Nanobody substitutions at the surface of a glutaredoxin domain

An arginine, projecting from a helix near an isoleucine and a phenylalanine, distinguishes this site on a glutaredoxin domain-containing protein from Planctomycetota. Loops bearing mostly polar residues make up much of the remainder. The binder was a 120-residue nanobody, numbered sequentially along its chain and not by an antibody scheme. All structures and outcomes below were computed, and none was tested experimentally.

Target sequence: MNPTGELLVFTQETCPKCDEAKKKLKAAGMEYKEIRVDTIEGRAEFALHISSINTTPAFYYNGAEYRKVEDVLKQRGK

Starting nanobody: QVQLQESGGGLVQPGGSLRLSCAASGLTFPINSASWYRQAPGKERELVATTIGSSGSAQYADSVKGRFTISRDNAKNTVSLQMNSLKPEDTAVYYCNLLVDEGGGGRFYWGQGTQVTVSS

Modelled complex:
């Protein structure tokens, strides 16, 4: 179950953009769950939440998908 | 520019084997992971096999474990799915999917699919 307000961050091994996004989230104090799409479980979770984005990192927050961490941070008022 | 084409599908009797291949053209970036999906009529697309991160090992759906093997042929730059002990429920269109390290992140590419039919 994905509780309301939980941020999912879809990443992969060896991903500078993923690393940068995680740093920005931590600096903003925003908790998240990292989901590796280079695993069977992570790909299944990606398919449940992400329909139009074909890149990593990808973000799912409060029922919406995002390509940019900055847009996710706007949802917290930061 | 990147295009994926599957081959090796066809009609086979139960208990038979097929080997699917995925050829990539226009690929200039490293492959992070390679995956095979399948979709039967009236069903959702499902992941059947994927390579895992830097270890090079593979994961499989429970329904195909012990029967299917994903591999990569570095000499030919192809990704393959060896399918043994085929059953009628393996009948589906099979799709190759690549996660490619691109621009500091990743990007998914899909093939057009190849039909596998397991029938008496």
């Amino acid at each position: 179950m994905n509780p309301t307000g939980e941020l999912l961050v879809f990443t992969q091994e060896t991903c500078p953009k993923c690393d940068e996004a995680k740093k920005k989230l931590k600096a903003a104090g925003m908790e998240y769950k990292e989901i590796r799409v280079d695993t069977i479980e992570g790909r299944a979770e990606f398919a449940l939440h992400i329909s139009s984005i074909n890149t990593t990192p990808a973000f799912y927050y409060n029922g919406a998908e995002y390509r940019k961490v900055e847009d996710v941070l706007k949802q917290r008022g930061k | 520019q990147v295009q994926l084409q599957e081959s090796g599908g066809g009609l086979v009797q139960p208990g038979g084997s097929l080997r699917l291949s995925c050829a990539a053209s226009g690929l200039t970036f490293p492959i992070n992971s390679a995956s095979w999906y399948r979709q039967a009529p009236g069903k959702e697309r499902e992941l059947v096999a994927t390579t895992i991160g830097s270890s090079g090992s593979a994961q499989y759906a429970d329904s195909v474990k012990g029967r299917f093997t994903i591999s990569r042929d570095n000499a030919k730059n192809t990704v393959s799915l060896q399918m043994n002990s085929l059953k009628p429920e393996d009948t589906a269109v099979y799709y190759c999917n690549l996660l490619v390290d691109e621009g500091g992140g990743g990007r998914f590419y899909w093939g057009q699919g190849t039909q596998v039919t397991v029938s008496s």

In the starting model, the binder's Ser35, Tyr37 and Asn97 hydrogen-bonded to target Arg43, while CDR2 met target Glu13 and Ile40, and CDR3 ran alongside the target's loops. Each design introduced substitutions into the current lead, initially this starting nanobody, and was compared with it.

(1) With Phe108→Val in CDR3, predicted affinity fell sharply. The phenylalanine had packed against target Val37, Arg43, Phe46 and Asn54, and shared a backbone hydrogen bond with Asn54. The variant could not be placed confidently, plausibly because valine is too short to span these residues.

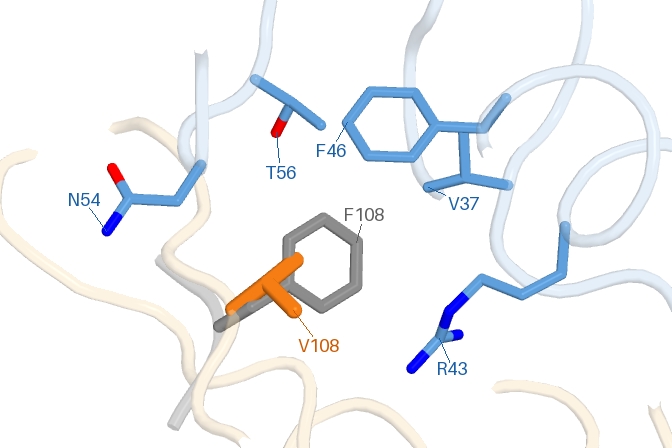
Phe108→Val beside target Val37, Arg43, Phe46 and Asn54, with the old side chain gray, the new one orange and target residues blue. Here and below, any dashes link polar atoms that lie close in one sampled model; the description keeps to bonds found in a majority of the models.

(2) Gln59→Asp in CDR2 left the ranking essentially unchanged, and the current lead was retained. Glutamine had packed on target Ile40 and hydrogen-bonded to its backbone. Aspartate kept the packing, lost the bond and brought a negative charge near target Glu41, apparently at little net cost.

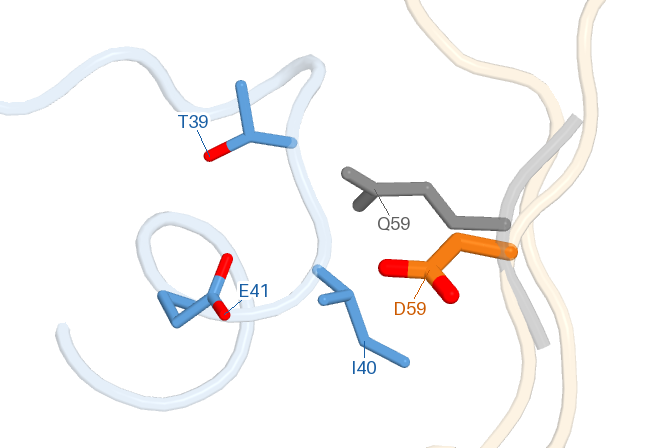
Gln59→Asp near target Thr39, Ile40 and Glu41.

(3) Thr51→Phe and Gly53→Leu in CDR2, with Gly106→Leu in CDR3, made a far poorer predicted binder. The first two positions had only grazed the target, whereas Gly106 had formed backbone hydrogen bonds with target Thr56. No reliable pose emerged, and any of the three larger side chains could have been responsible.

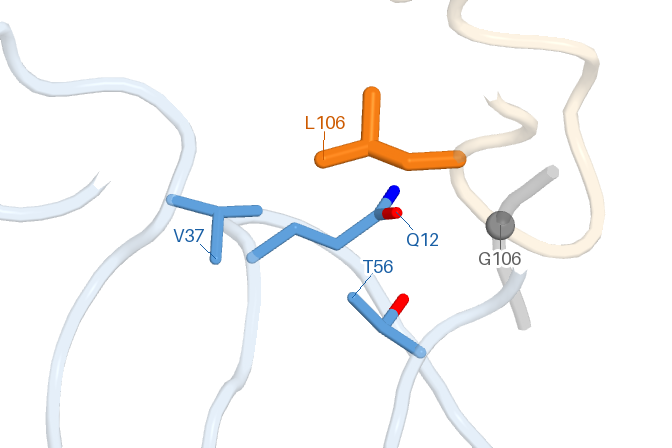
Gly106→Leu near target Gln12, Val37 and Thr56.

(4) The design combining Gly53→Asp, Gly105→Ser and Gly106→Leu ranked much lower. Binder Gly105 had lightly brushed target Gln12, Cys15, Lys17 and Thr56. The binding position was again uncertain. The recurring leucine was a suspect, although removing any of these glycines could have restricted the backbone.

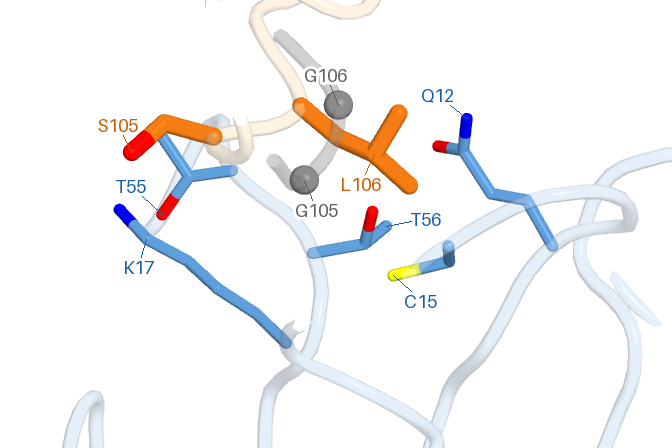
Gly105→Ser and Gly106→Leu, overlaid on the earlier pose, near target Gln12, Cys15, Lys17 and Thr56.

(5) Predicted affinity rose with Thr50→Ile in CDR2. Threonine had packed only on target Ile40; isoleucine also reached target Asp38 and Arg43. The larger nonpolar side chain probably covered this patch more fully, outweighing the loss of a backbone hydrogen bond from binder Ser54 to target Glu13. This design became the current lead.

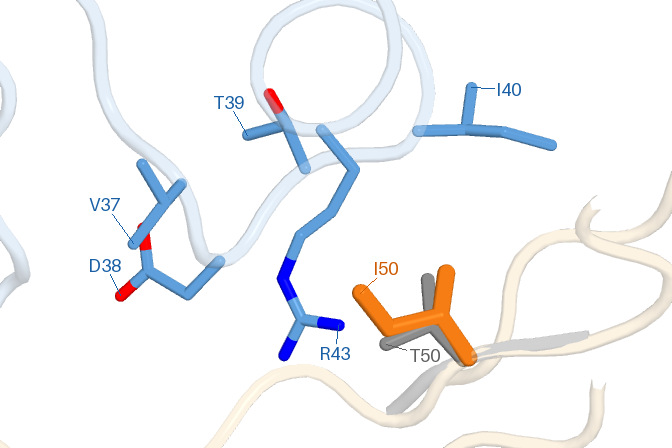
Thr50→Ile among target Asp38, Ile40 and Arg43.

(6) Three CDR3 substitutions, Leu99→Tyr, Arg107→Gln and Phe108→Val, lowered predicted affinity greatly. Leu99 had rested on target Gln12 and Arg107 on target Thr55, but the variant yielded no dependable complex. Since Phe108→Val had done as much alone, little could be learned about the other two.

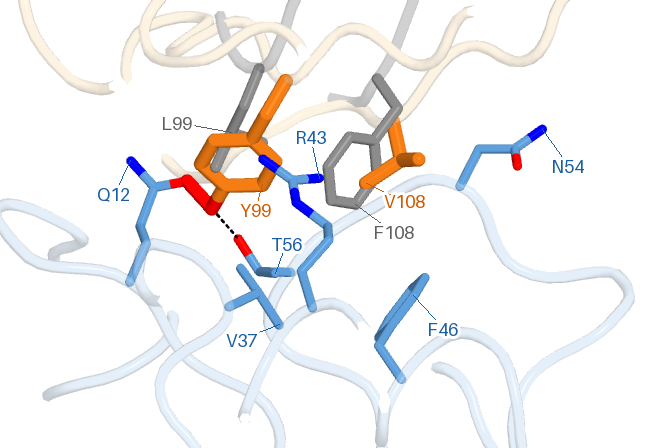
Leu99→Tyr and Phe108→Val near target Gln12, Val37, Arg43 and Phe46.

(7) Asn97→Pro, Gly103→Ala and Arg107→Met, all in CDR3, produced a poorer predicted binder. Alanine preserved the backbone hydrogen bond to target Lys17, and methionine packed on target Asn54 as well as Thr55. However, target Arg43 lost its bonds to binder residues 97 and Tyr37, gaining one from binder Ser33, and binder Asn32 stopped packing on target Gln12. Disturbance around the arginine was a plausible cause, though no substitution was isolated.

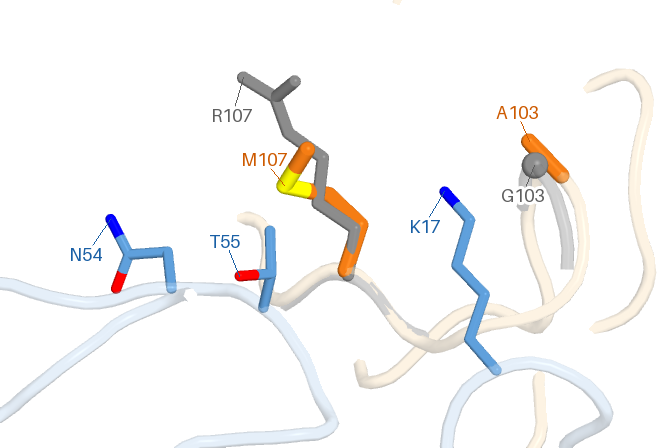
Gly103→Ala and Arg107→Met near target Lys17, Asn54 and Thr55.

(8) Gly104→Leu in CDR3 ranked lower. Leucine kept the backbone hydrogen bond with target Lys17 and added packing on target Pro16 and Lys17, while binder Ser33 gained a bond to target Arg43. Yet binder Gly103 lost its bond to Lys17, and binder Asn32 its packing on target Gln12, suggesting that accommodating a side chain shifted neighbouring contacts.

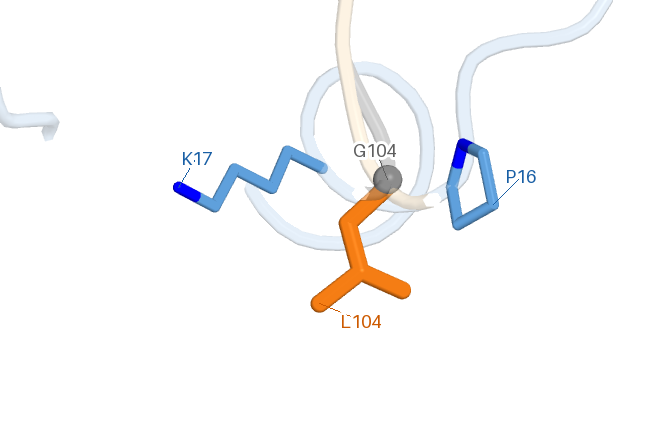
Gly104→Leu beside target Pro16 and Lys17.

(9) When Ser33→Arg in CDR1 accompanied Gly104→Gln and Gly106→Arg, predicted affinity fell steeply. The serine had lain at the edge of target Asp38 and Arg43, and the glycines had bonded to target Lys17 and Thr56, respectively. No trustworthy pose remained. Crowding or repulsion from the target's positive residues may have contributed.

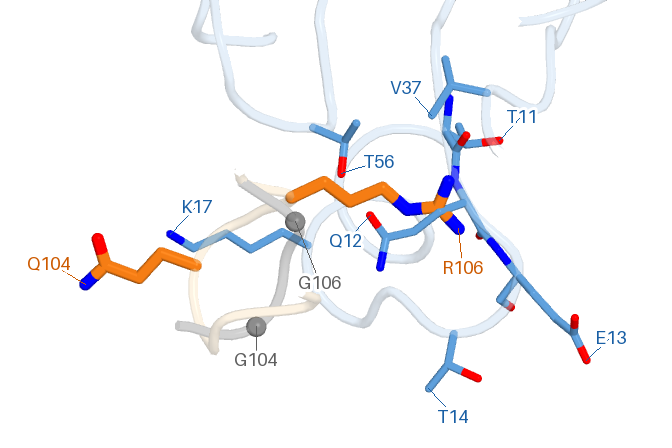
Gly104→Gln and Gly106→Arg, overlaid on the earlier pose, near target Gln12, Lys17 and Thr56.

(10) Phe108→Asn gave a much poorer predicted binder, whose placement could not be established. Like valine, asparagine lacks the broad ring that had lain against target Val37, Arg43, Phe46 and Asn54. That nonpolar and polar replacements fared alike suggested a need for size or aromatic shape.

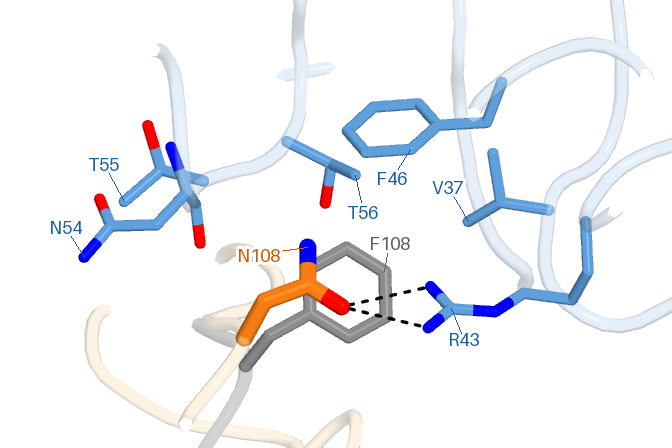
Phe108→Asn beside target Val37, Arg43, Phe46 and Asn54.

(11) On its own, Gly106→Asn ranked far lower. The glycine's backbone bonds to target Thr56 gave way to an uncertain complex. Together with the leucine and arginine variants, this implied that the position lacked room for a side chain or needed a conformation favoured by glycine.

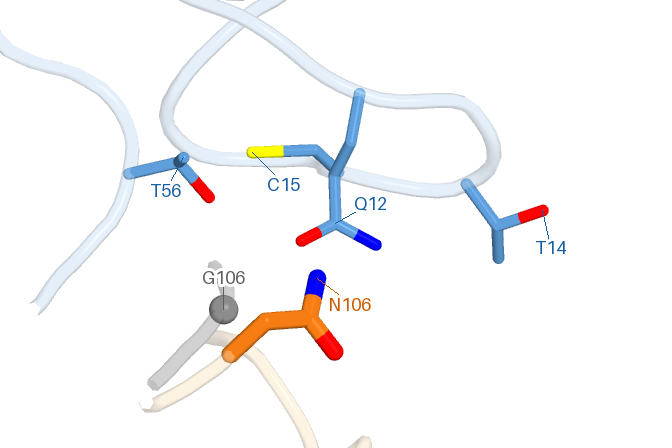
Gly106→Asn near target Gln12, Thr14, Cys15 and Thr56.

(12) Predicted affinity fell markedly with Ser33→Ala, Ser54→Met and Gly104→Ser. Alanine only skimmed target Arg43, and binder position 54 had no persistent contact before or after. Ser104 kept the backbone bond with target Lys17 and packed against it, but the same binder Asn32 and Gly103 contacts disappeared as with Gly104→Leu. This cast suspicion on position 104, without explaining the larger fall.

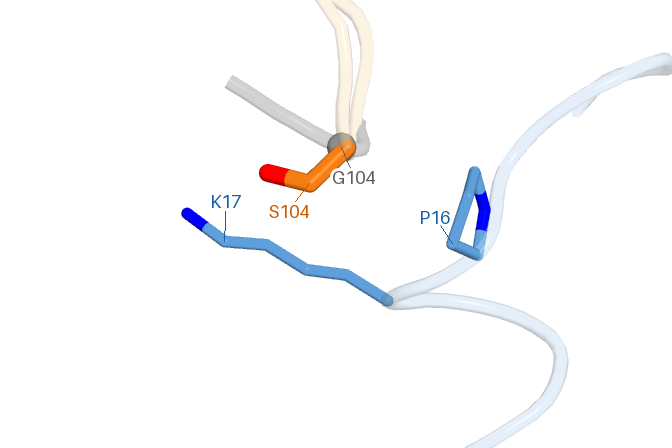
Gly104→Ser beside target Pro16 and Lys17.

(13) Phe29→Ser in CDR1, with Ile52→Ser and Gly56→Lys in CDR2, gave a better predicted binder. Ile52 had scarcely reached target Glu13 and Asp38, whereas serine hydrogen-bonded to the first and packed on the second; a hydroxyl suits such acidic surroundings. Binder Ser33 gained packing on Asp38, and binder Gly106 a backbone bond to target Gln12. Binder positions 29 and 56 made no lasting contact in either form, but credit could not be apportioned. All three substitutions entered the current lead.

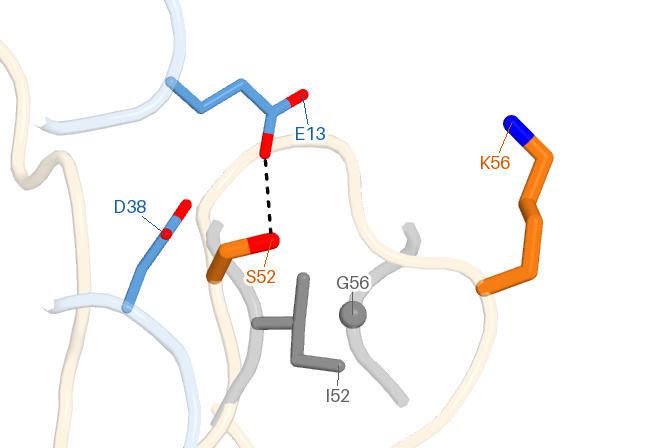
Ile52→Ser and Gly56→Lys, with target Glu13 and Asp38.

(14) Ile50→Gln ranked much lower. Isoleucine had packed across target Asp38, Thr39, Ile40 and Arg43. Glutamine hydrogen-bonded to the backbone of target residues 37–39 but packed only on Asp38. Binder Leu47 also lost its packing on Arg43, and binder Gly106 its bond to target Gln12. Hydrogen bonds apparently could not replace nonpolar coverage here.

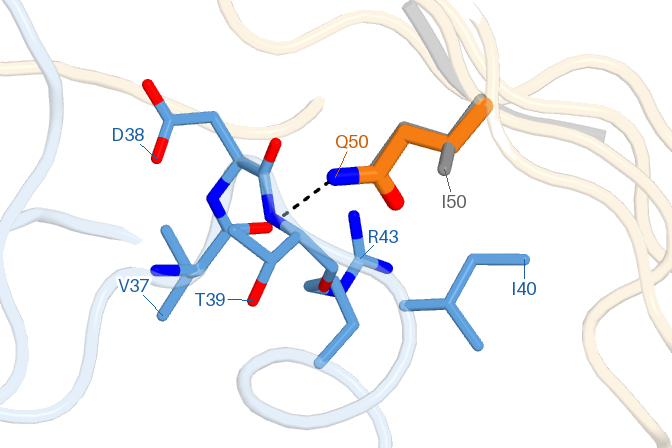
Ile50→Gln among target Val37, Asp38, Thr39, Ile40 and Arg43.

(15) Ser55→Gly in CDR2 raised predicted affinity and was carried forward into the current lead. Serine had made only glancing contact with target Glu13, glycine made none consistently, and the bond between binder Gly106 and target Gln12 disappeared. The contacts did not explain the gain; glycine may have eased the turn of the loop.

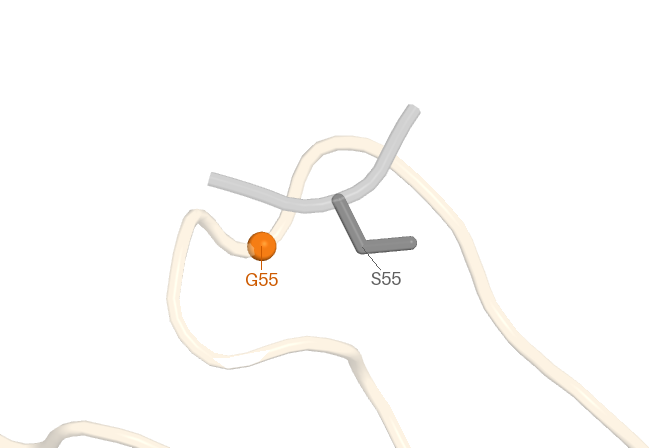
Ser55→Gly, with no target residue close enough to be drawn.

(16) Gln59→Ile made a far poorer predicted binder. Isoleucine still packed on target Ile40, but lost glutamine's bond to that backbone and its packing on target Thr39. Binder Ser33 lost its packing on target Asp38, and binder Gly53 its backbone bonds to target Glu13 and Asp38. Because aspartate had lost the Ile40 bond harmlessly in an earlier lead, this wider disturbance seemed the likelier cause.

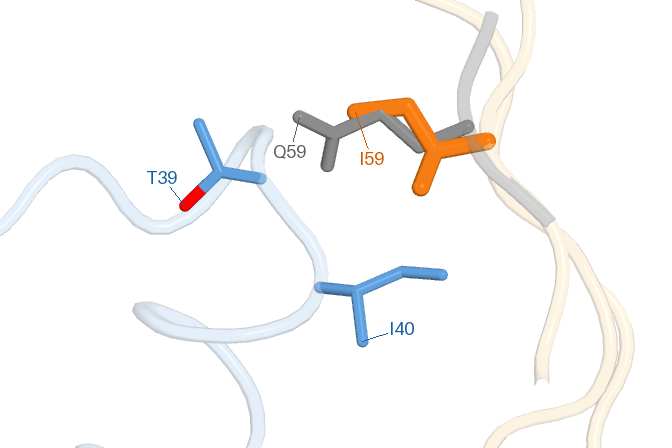
Gln59→Ile beside target Thr39 and Ile40.

The best design overall was design 15, carrying Phe29→Ser, Thr50→Ile, Ile52→Ser, Ser55→Gly and Gly56→Lys. It ranked far higher than the starting nanobody, and its interface was predicted with confidence.

Final nanobody: QVQLQESGGGLVQPGGSLRLSCAASGLTSPINSASWYRQAPGKERELVAITSGSGKSAQYADSVKGRFTISRDNAKNTVSLQMNSLKPEDTAVYYCNLLVDEGGGGRFYWGQGTQVTVSS

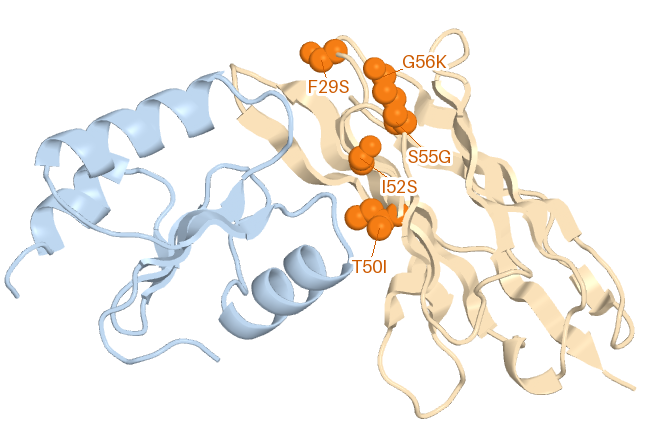
The final complex, with the target pale blue, the binder pale orange and side chains differing from the start as orange spheres.

Against this target, the predictions favoured two packing anchors on the binder: an aromatic ring at 108 against target Val37, Arg43 and Phe46, and a nonpolar isoleucine at 50 over target Ile40 and Arg43. The leads also retained hydrogen bonds to Arg43 from binder Ser35, Tyr37 and Asn97. Glycine was preferred at binder positions 104 and 106, where the backbone met target Lys17 and Thr56, and a polar residue at 59. Near target Glu13 and Asp38, small CDR2 residues were favoured, with clearer evidence for Gly55 than for Ser52. The predictions argued against shrinking residue 108, making 50 polar, placing isoleucine at 59, or adding side chains at 104 and 106, even where doing so offered new contacts.